Engineer: The target is an ABM domain-containing protein: MLLIIGTIRLPPDRLDEARPVMERMVRASRAEDGCLEYSYAQDVLDPGLIRITEVWRARPALDAHFRSPHLADWRASWPGLGIGERNLVLYEAGEAMPT

The starting antibody Fv, numbered sequentially along each chain, is: VH: EVQLVESGGGLVQPGGSLRLSCAASGFTLSHFDMNWVRQAPGKGLEWVGEITAKIWDYTTHYAESVKGRFTISRDDSKNSLYLQMNSLKTEDTAVYYCARLPSDDIVAVGPNGNKSPWGQGTTVTVSS VL: DIVMTQTPLSLSVTPGQPASISCKSSQSLFSPLWVAAINWVLQKPGQSPQRLIYEGYLRDSGVPDRFSGSGSGTDFTLKISRVEAEDVGVYYCMQFLKDTTFGQGTKLEIK

Analyst: All structures and binding outcomes here are predictions, with no measurements behind them.

Engineer: Is the heavy V107F/light W34Q variant going to bind the target worse?

Analyst: Yes, it is predicted to bind worse. Heavy V107 rests against target F66 and L90, and light W34 against target R86. The variant has no reliable pose, so contacts cannot show which mutation matters. The starting design remains the template.

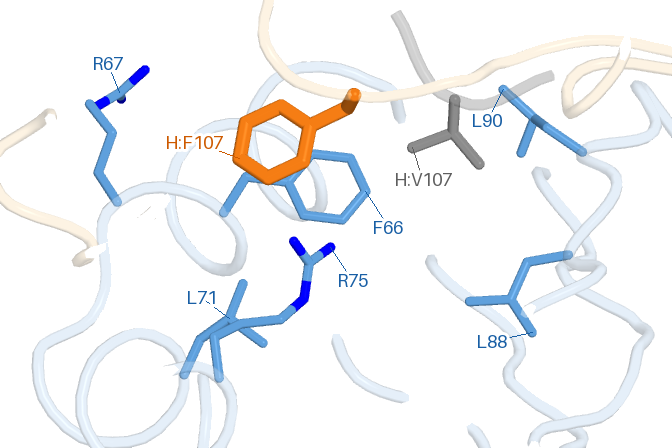
Heavy V107F, with the old side chain gray, the new one orange, and target residues including F66 and L90 blue. These views use one predicted model apiece and draw its polar contacts as dashes; the text goes by what most predictions agree on, which may be fewer bonds.

Engineer: Does heavy I55F/W56D reduce affinity for the target?

Analyst: No, predicted affinity rises greatly. Heavy I55 only grazes target R59, L90 and E92, whereas the larger phenylalanine packs against all three and L2. At heavy 56, a tryptophan lying against target R59 becomes an aspartate forming a salt bridge with it. Fuller packing and complementary charge may both contribute. This becomes the template.

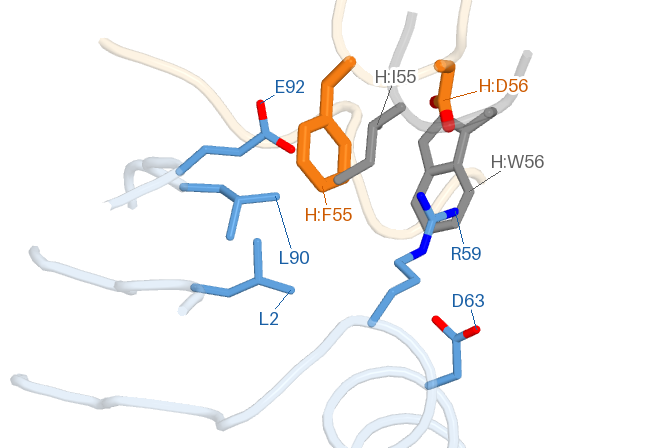
Heavy I55F/W56D with target L2, R59, L90 and E92.

Engineer: Suppose heavy F55Y/P111Y is introduced. What happens to binding?

Analyst: It is expected to weaken, so the template stays. Heavy Y55 gains a backbone hydrogen bond to target R59 but loses the packing on L2 and L90, perhaps because its hydroxyl suits those leucines poorly. Heavy 111 merely brushes the target before and after, though it may share responsibility.

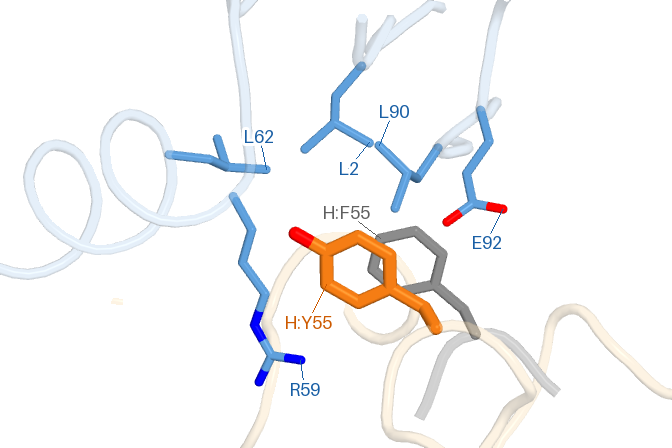
Heavy F55Y with target L2, R59, L90 and E92.

Engineer: Will heavy I106L/G110L bind worse?

Analyst: No, about equally in the prediction. Leucine at heavy 106 keeps isoleucine's hydrophobic contact with target F66, while heavy 110 still only skims the strand around target V89. Light Y54 picks up a hydrogen bond to the target's R86 backbone, without evident net benefit. The template is unchanged.

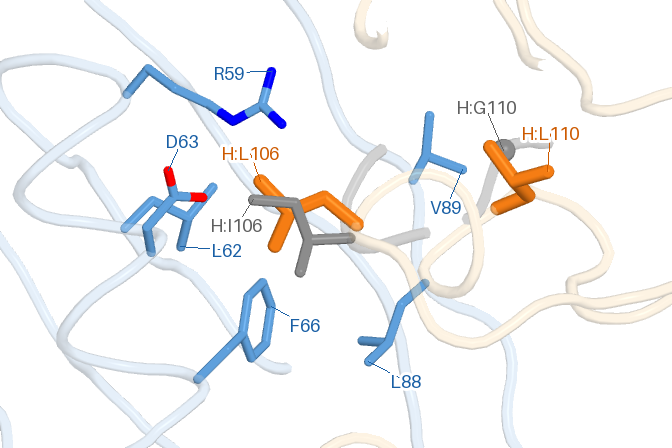
Heavy I106L/G110L with target F66, L88 and V89.

Engineer: Does heavy G110P/light L33D lower affinity?

Analyst: Yes, computed affinity decreases. Light L33 sits against target F66; aspartate gives that up and makes a backbone hydrogen bond to target R75. A charged group is plausibly a poor partner for an aromatic face. Heavy 110 remains marginal. The pose shifts, adding a salt bridge from heavy D105 to target R86 but removing packing by light F30 and W34. Neither mutation is kept.

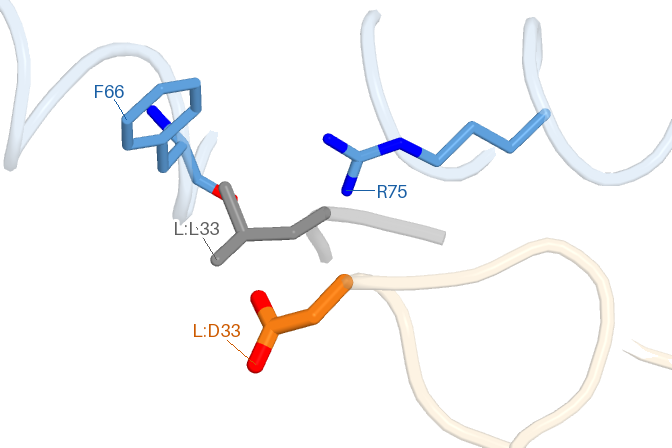
Light L33D with target F66 and R75.

Engineer: What happens if the binder carries heavy P111M/light Y57F?

Analyst: Modelled binding weakens sharply. Light Y57 lies against target W78, P79 and I83 and hydrogen-bonds to the I83 backbone. Phenylalanine lacks the hydroxyl and holds no stable contact. Heavy 111 goes from grazing target V89 to packing against it, but the binder moves and light V35 loses target W78 and P79. The hydroxyl may help anchor this region. The template stands.

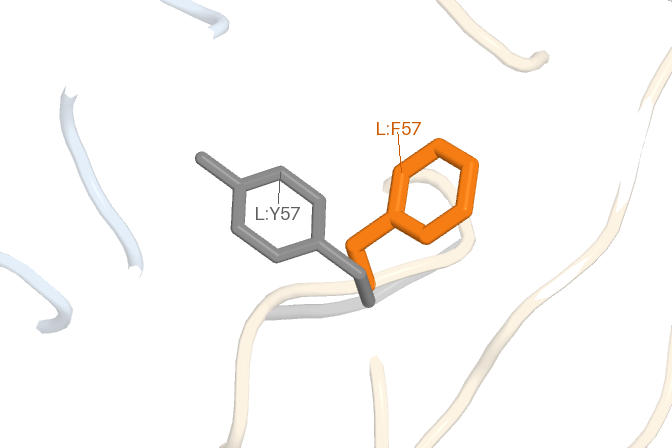
Light Y57F, with the old binder laid onto the new pose and no target residue near enough to draw.

Engineer: Is heavy G110Y/light L33Q going to bind worse?

Analyst: Yes, far worse by prediction. Heavy Y110 reaches target R59 and L90, where glycine only brushes V89. Light 33 again trades packing on target F66 for a backbone hydrogen bond to R75. In the altered pose, heavy F55 loses both target leucines and heavy D56 its salt bridge. Those losses probably outweigh the new contacts, and both mutations are dropped.

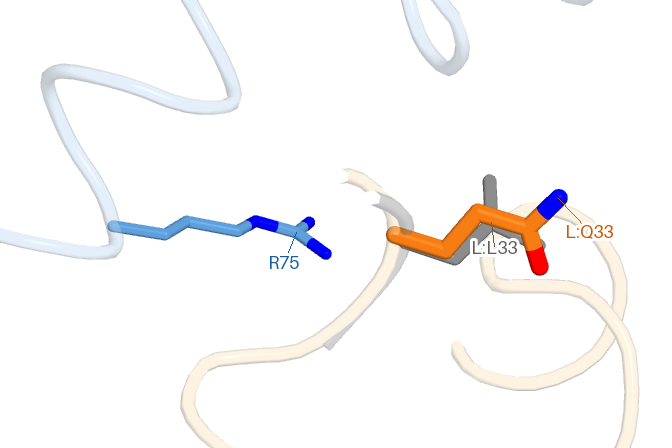
Light L33Q with target R75, the old binder laid onto the new pose.

Engineer: Does light Y57T alone reduce affinity?

Analyst: Yes, predicted affinity falls steeply, so the template keeps tyrosine. No dependable pose emerges. Threonine has a hydroxyl, but is presumably too short to cover target W78 and P79 while reaching the I83 backbone.

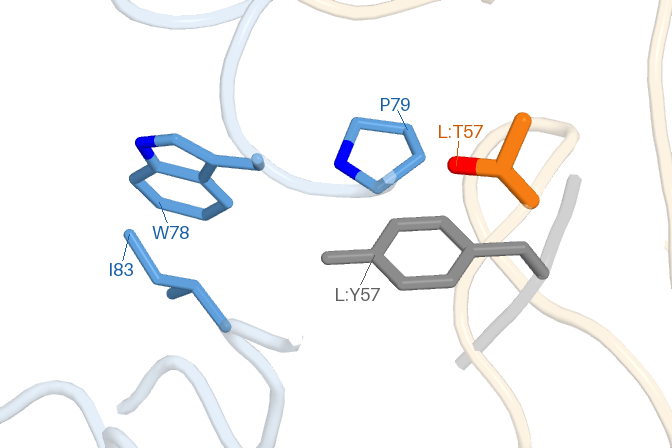
Light Y57T with target W78, P79 and I83.

Engineer: Suppose the mutations are heavy I106V/light L58I. How does binding respond?

Analyst: It is expected to weaken. Light 58 touches target G84 either way, but the shorter valine at heavy 106 loses target F66. That looks the likelier cost, even though heavy V107 takes up contact with that ring and light E55 gains a salt bridge to target R75. The template stays.

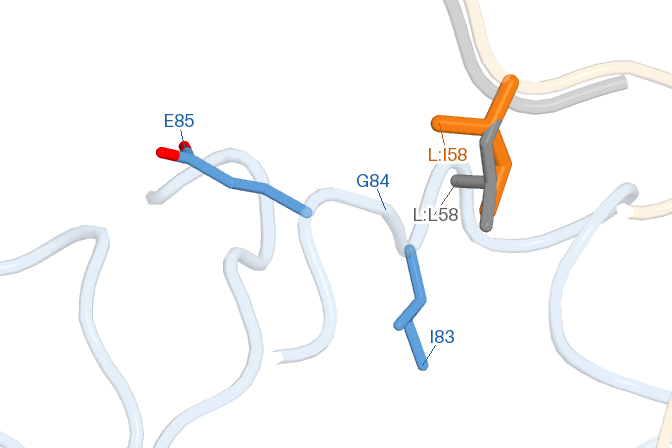
Light L58I with target I83, G84 and E85.

Engineer: Will the light F30R design bind worse?

Analyst: No, it is predicted to bind better. Phenylalanine's contact with target A72 gives way to a salt bridge between arginine and target D73. Nearby, light P32 gains packing on target L71 and a backbone hydrogen bond to R75, although heavy F55 loses target L2 and light W34 loses target R86. The gain may come from the charge pair, the loop's new contacts, or both. This is the new template.

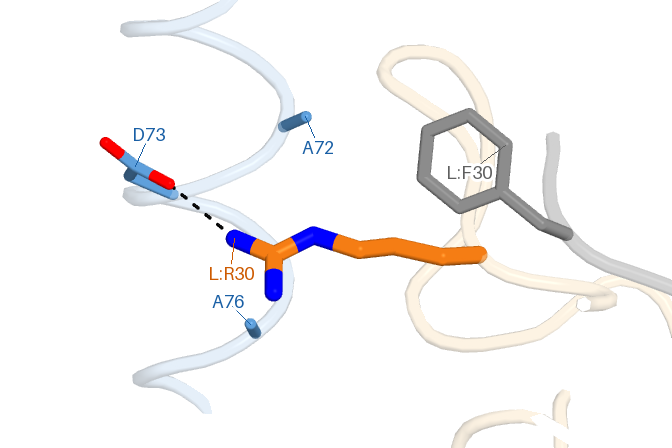
Light F30R with target A72, D73 and A76.

Engineer: Does heavy P111Q/light R30L cost affinity?

Analyst: Yes, computed affinity drops a great deal. Leucine cannot pair with target D73 and finds no lasting contact. The pose shifts, and light P32 loses its hold on target L71 and R75. Heavy 111 goes from no stable contact to grazing target L88, so the light loop seems the likelier cause. Neither mutation carries forward.

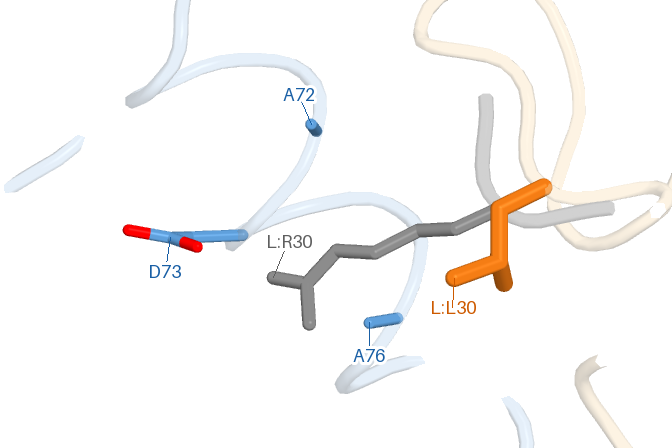
Light R30L with target A72, D73 and A76.

Engineer: What would heavy F55D/N114L do to binding?

Analyst: Weaken it, according to the prediction. Aspartate at heavy 55 loses the ring's packing on target R59 and L90, and the neighbouring heavy D56 salt bridge goes too. More negative charge near that arginine is apparently no substitute for packing. Leucine at heavy 114 also forfeits asparagine's hydrogen bond to the target's R86 backbone. The template holds.

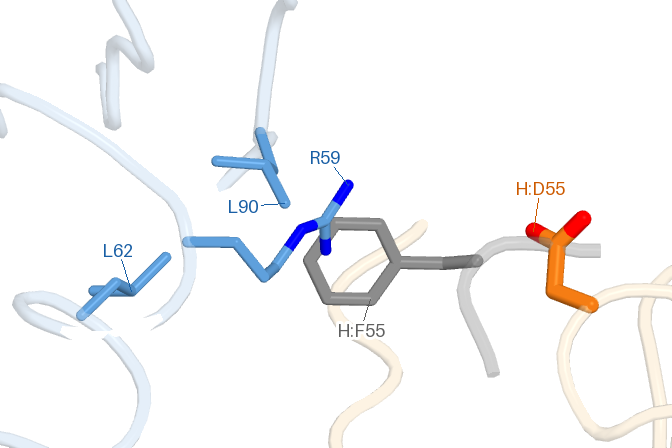
Heavy F55D with target R59, L62 and L90.

Engineer: Is heavy F55Y/light Y57F going to bind worse?

Analyst: Yes, the modelled binding is much worse. Light F57 still covers target W78 and P79 but lacks the hydrogen bond to I83. Heavy Y55 stays against target R59 while losing its backbone bond there and its packing on L90. The salt bridges from heavy D56 and light R30 also vanish. Either hydroxyl change could be responsible, and neither is kept.

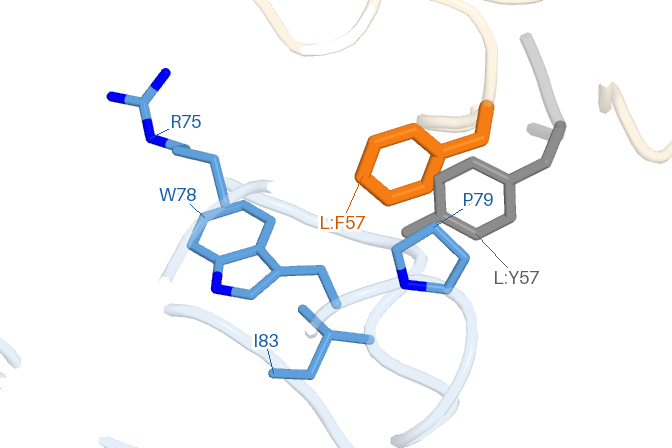
Light Y57F with target R75, W78, P79 and I83.

Engineer: Does heavy G110I/light L58S reduce affinity?

Analyst: Yes, predicted affinity decreases greatly, leaving the template as it is. Heavy G110 skims target L88 and V89, and light L58 rests on target G84. Isoleucine might strain the loop, or serine might sacrifice packing, but without a trustworthy pose both are guesses.

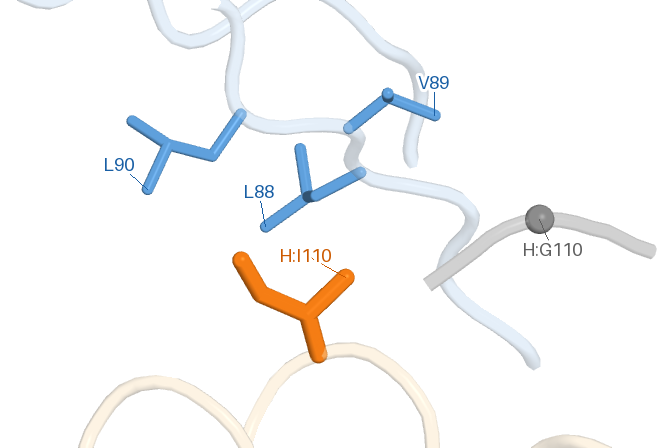
Heavy G110I with target L88, V89 and L90, the variant laid onto the earlier design's pose.

Engineer: Suppose heavy D105I/light R30G is introduced. What happens?

Analyst: Binding is expected to improve, and this becomes the template. Heavy D105 has no consistent contact, whereas isoleucine settles against target F66. Glycine at light 30 surrenders the salt bridge to target D73, so that pair is dispensable here. The added hydrophobic contact plausibly drives the gain, though glycine's flexibility could also help.

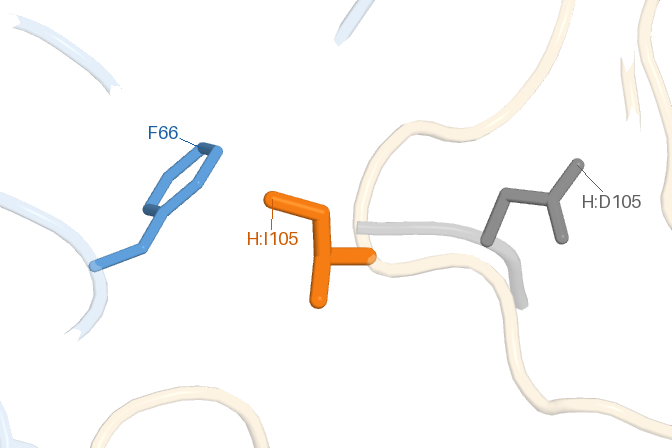
Heavy D105I with target F66.

Engineer: Which design is best overall?

Analyst: The one carrying heavy I55F/W56D/D105I and light F30G relative to the start. It is predicted to bind far better than the start, with a confidently modelled interface.

Its sequence is: VH: EVQLVESGGGLVQPGGSLRLSCAASGFTLSHFDMNWVRQAPGKGLEWVGEITAKFDDYTTHYAESVKGRFTISRDDSKNSLYLQMNSLKTEDTAVYYCARLPSDIIVAVGPNGNKSPWGQGTTVTVSS VL: DIVMTQTPLSLSVTPGQPASISCKSSQSLGSPLWVAAINWVLQKPGQSPQRLIYEGYLRDSGVPDRFSGSGSGTDFTLKISRVEAEDVGVYYCMQFLKDTTFGQGTKLEIK

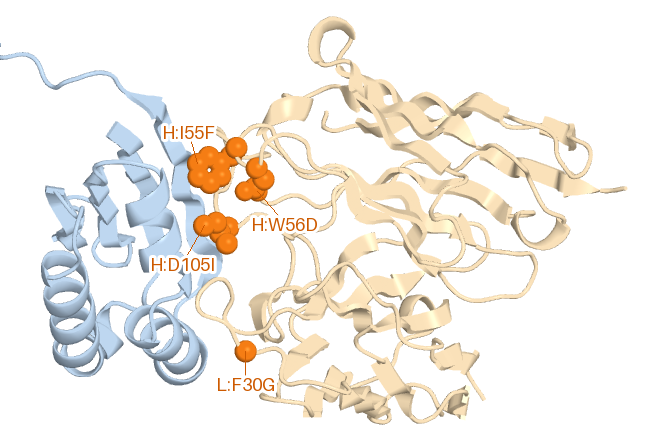
The whole final complex, target pale blue and binder pale orange, with side chains that differ from the start as orange spheres.

Engineer: What does this target want from a binder?

Analyst: The predictions favor hydrophobic packing supported by well-placed polar groups. Around target R59 and L90, they favor phenylalanine at heavy 55 beside aspartate at heavy 56. Target F66 suits nonpolar partners: heavy I105 and light P32 and L33. Heavy I106, V107 and V109 cover the target strand from N87 to L90, with a backbone hydrogen bond to L88.

Light 57 does best as tyrosine, offering a ring to target W78 and P79 and a hydroxyl to the I83 backbone. Around it, light V35 adds packing, light L58 covers target G84, and light E55 pairs with target R86. Arginine and glycine at light 30 both appear in improved designs.

The predictions disfavor replacing light Y57. On the less direct evidence of paired mutations, they also disfavor polar residues at light 33, tyrosine or aspartate at heavy 55, leucine at light 30, shortening heavy I106, and replacing light L58. No design altering heavy G110 or P111 improves predicted binding.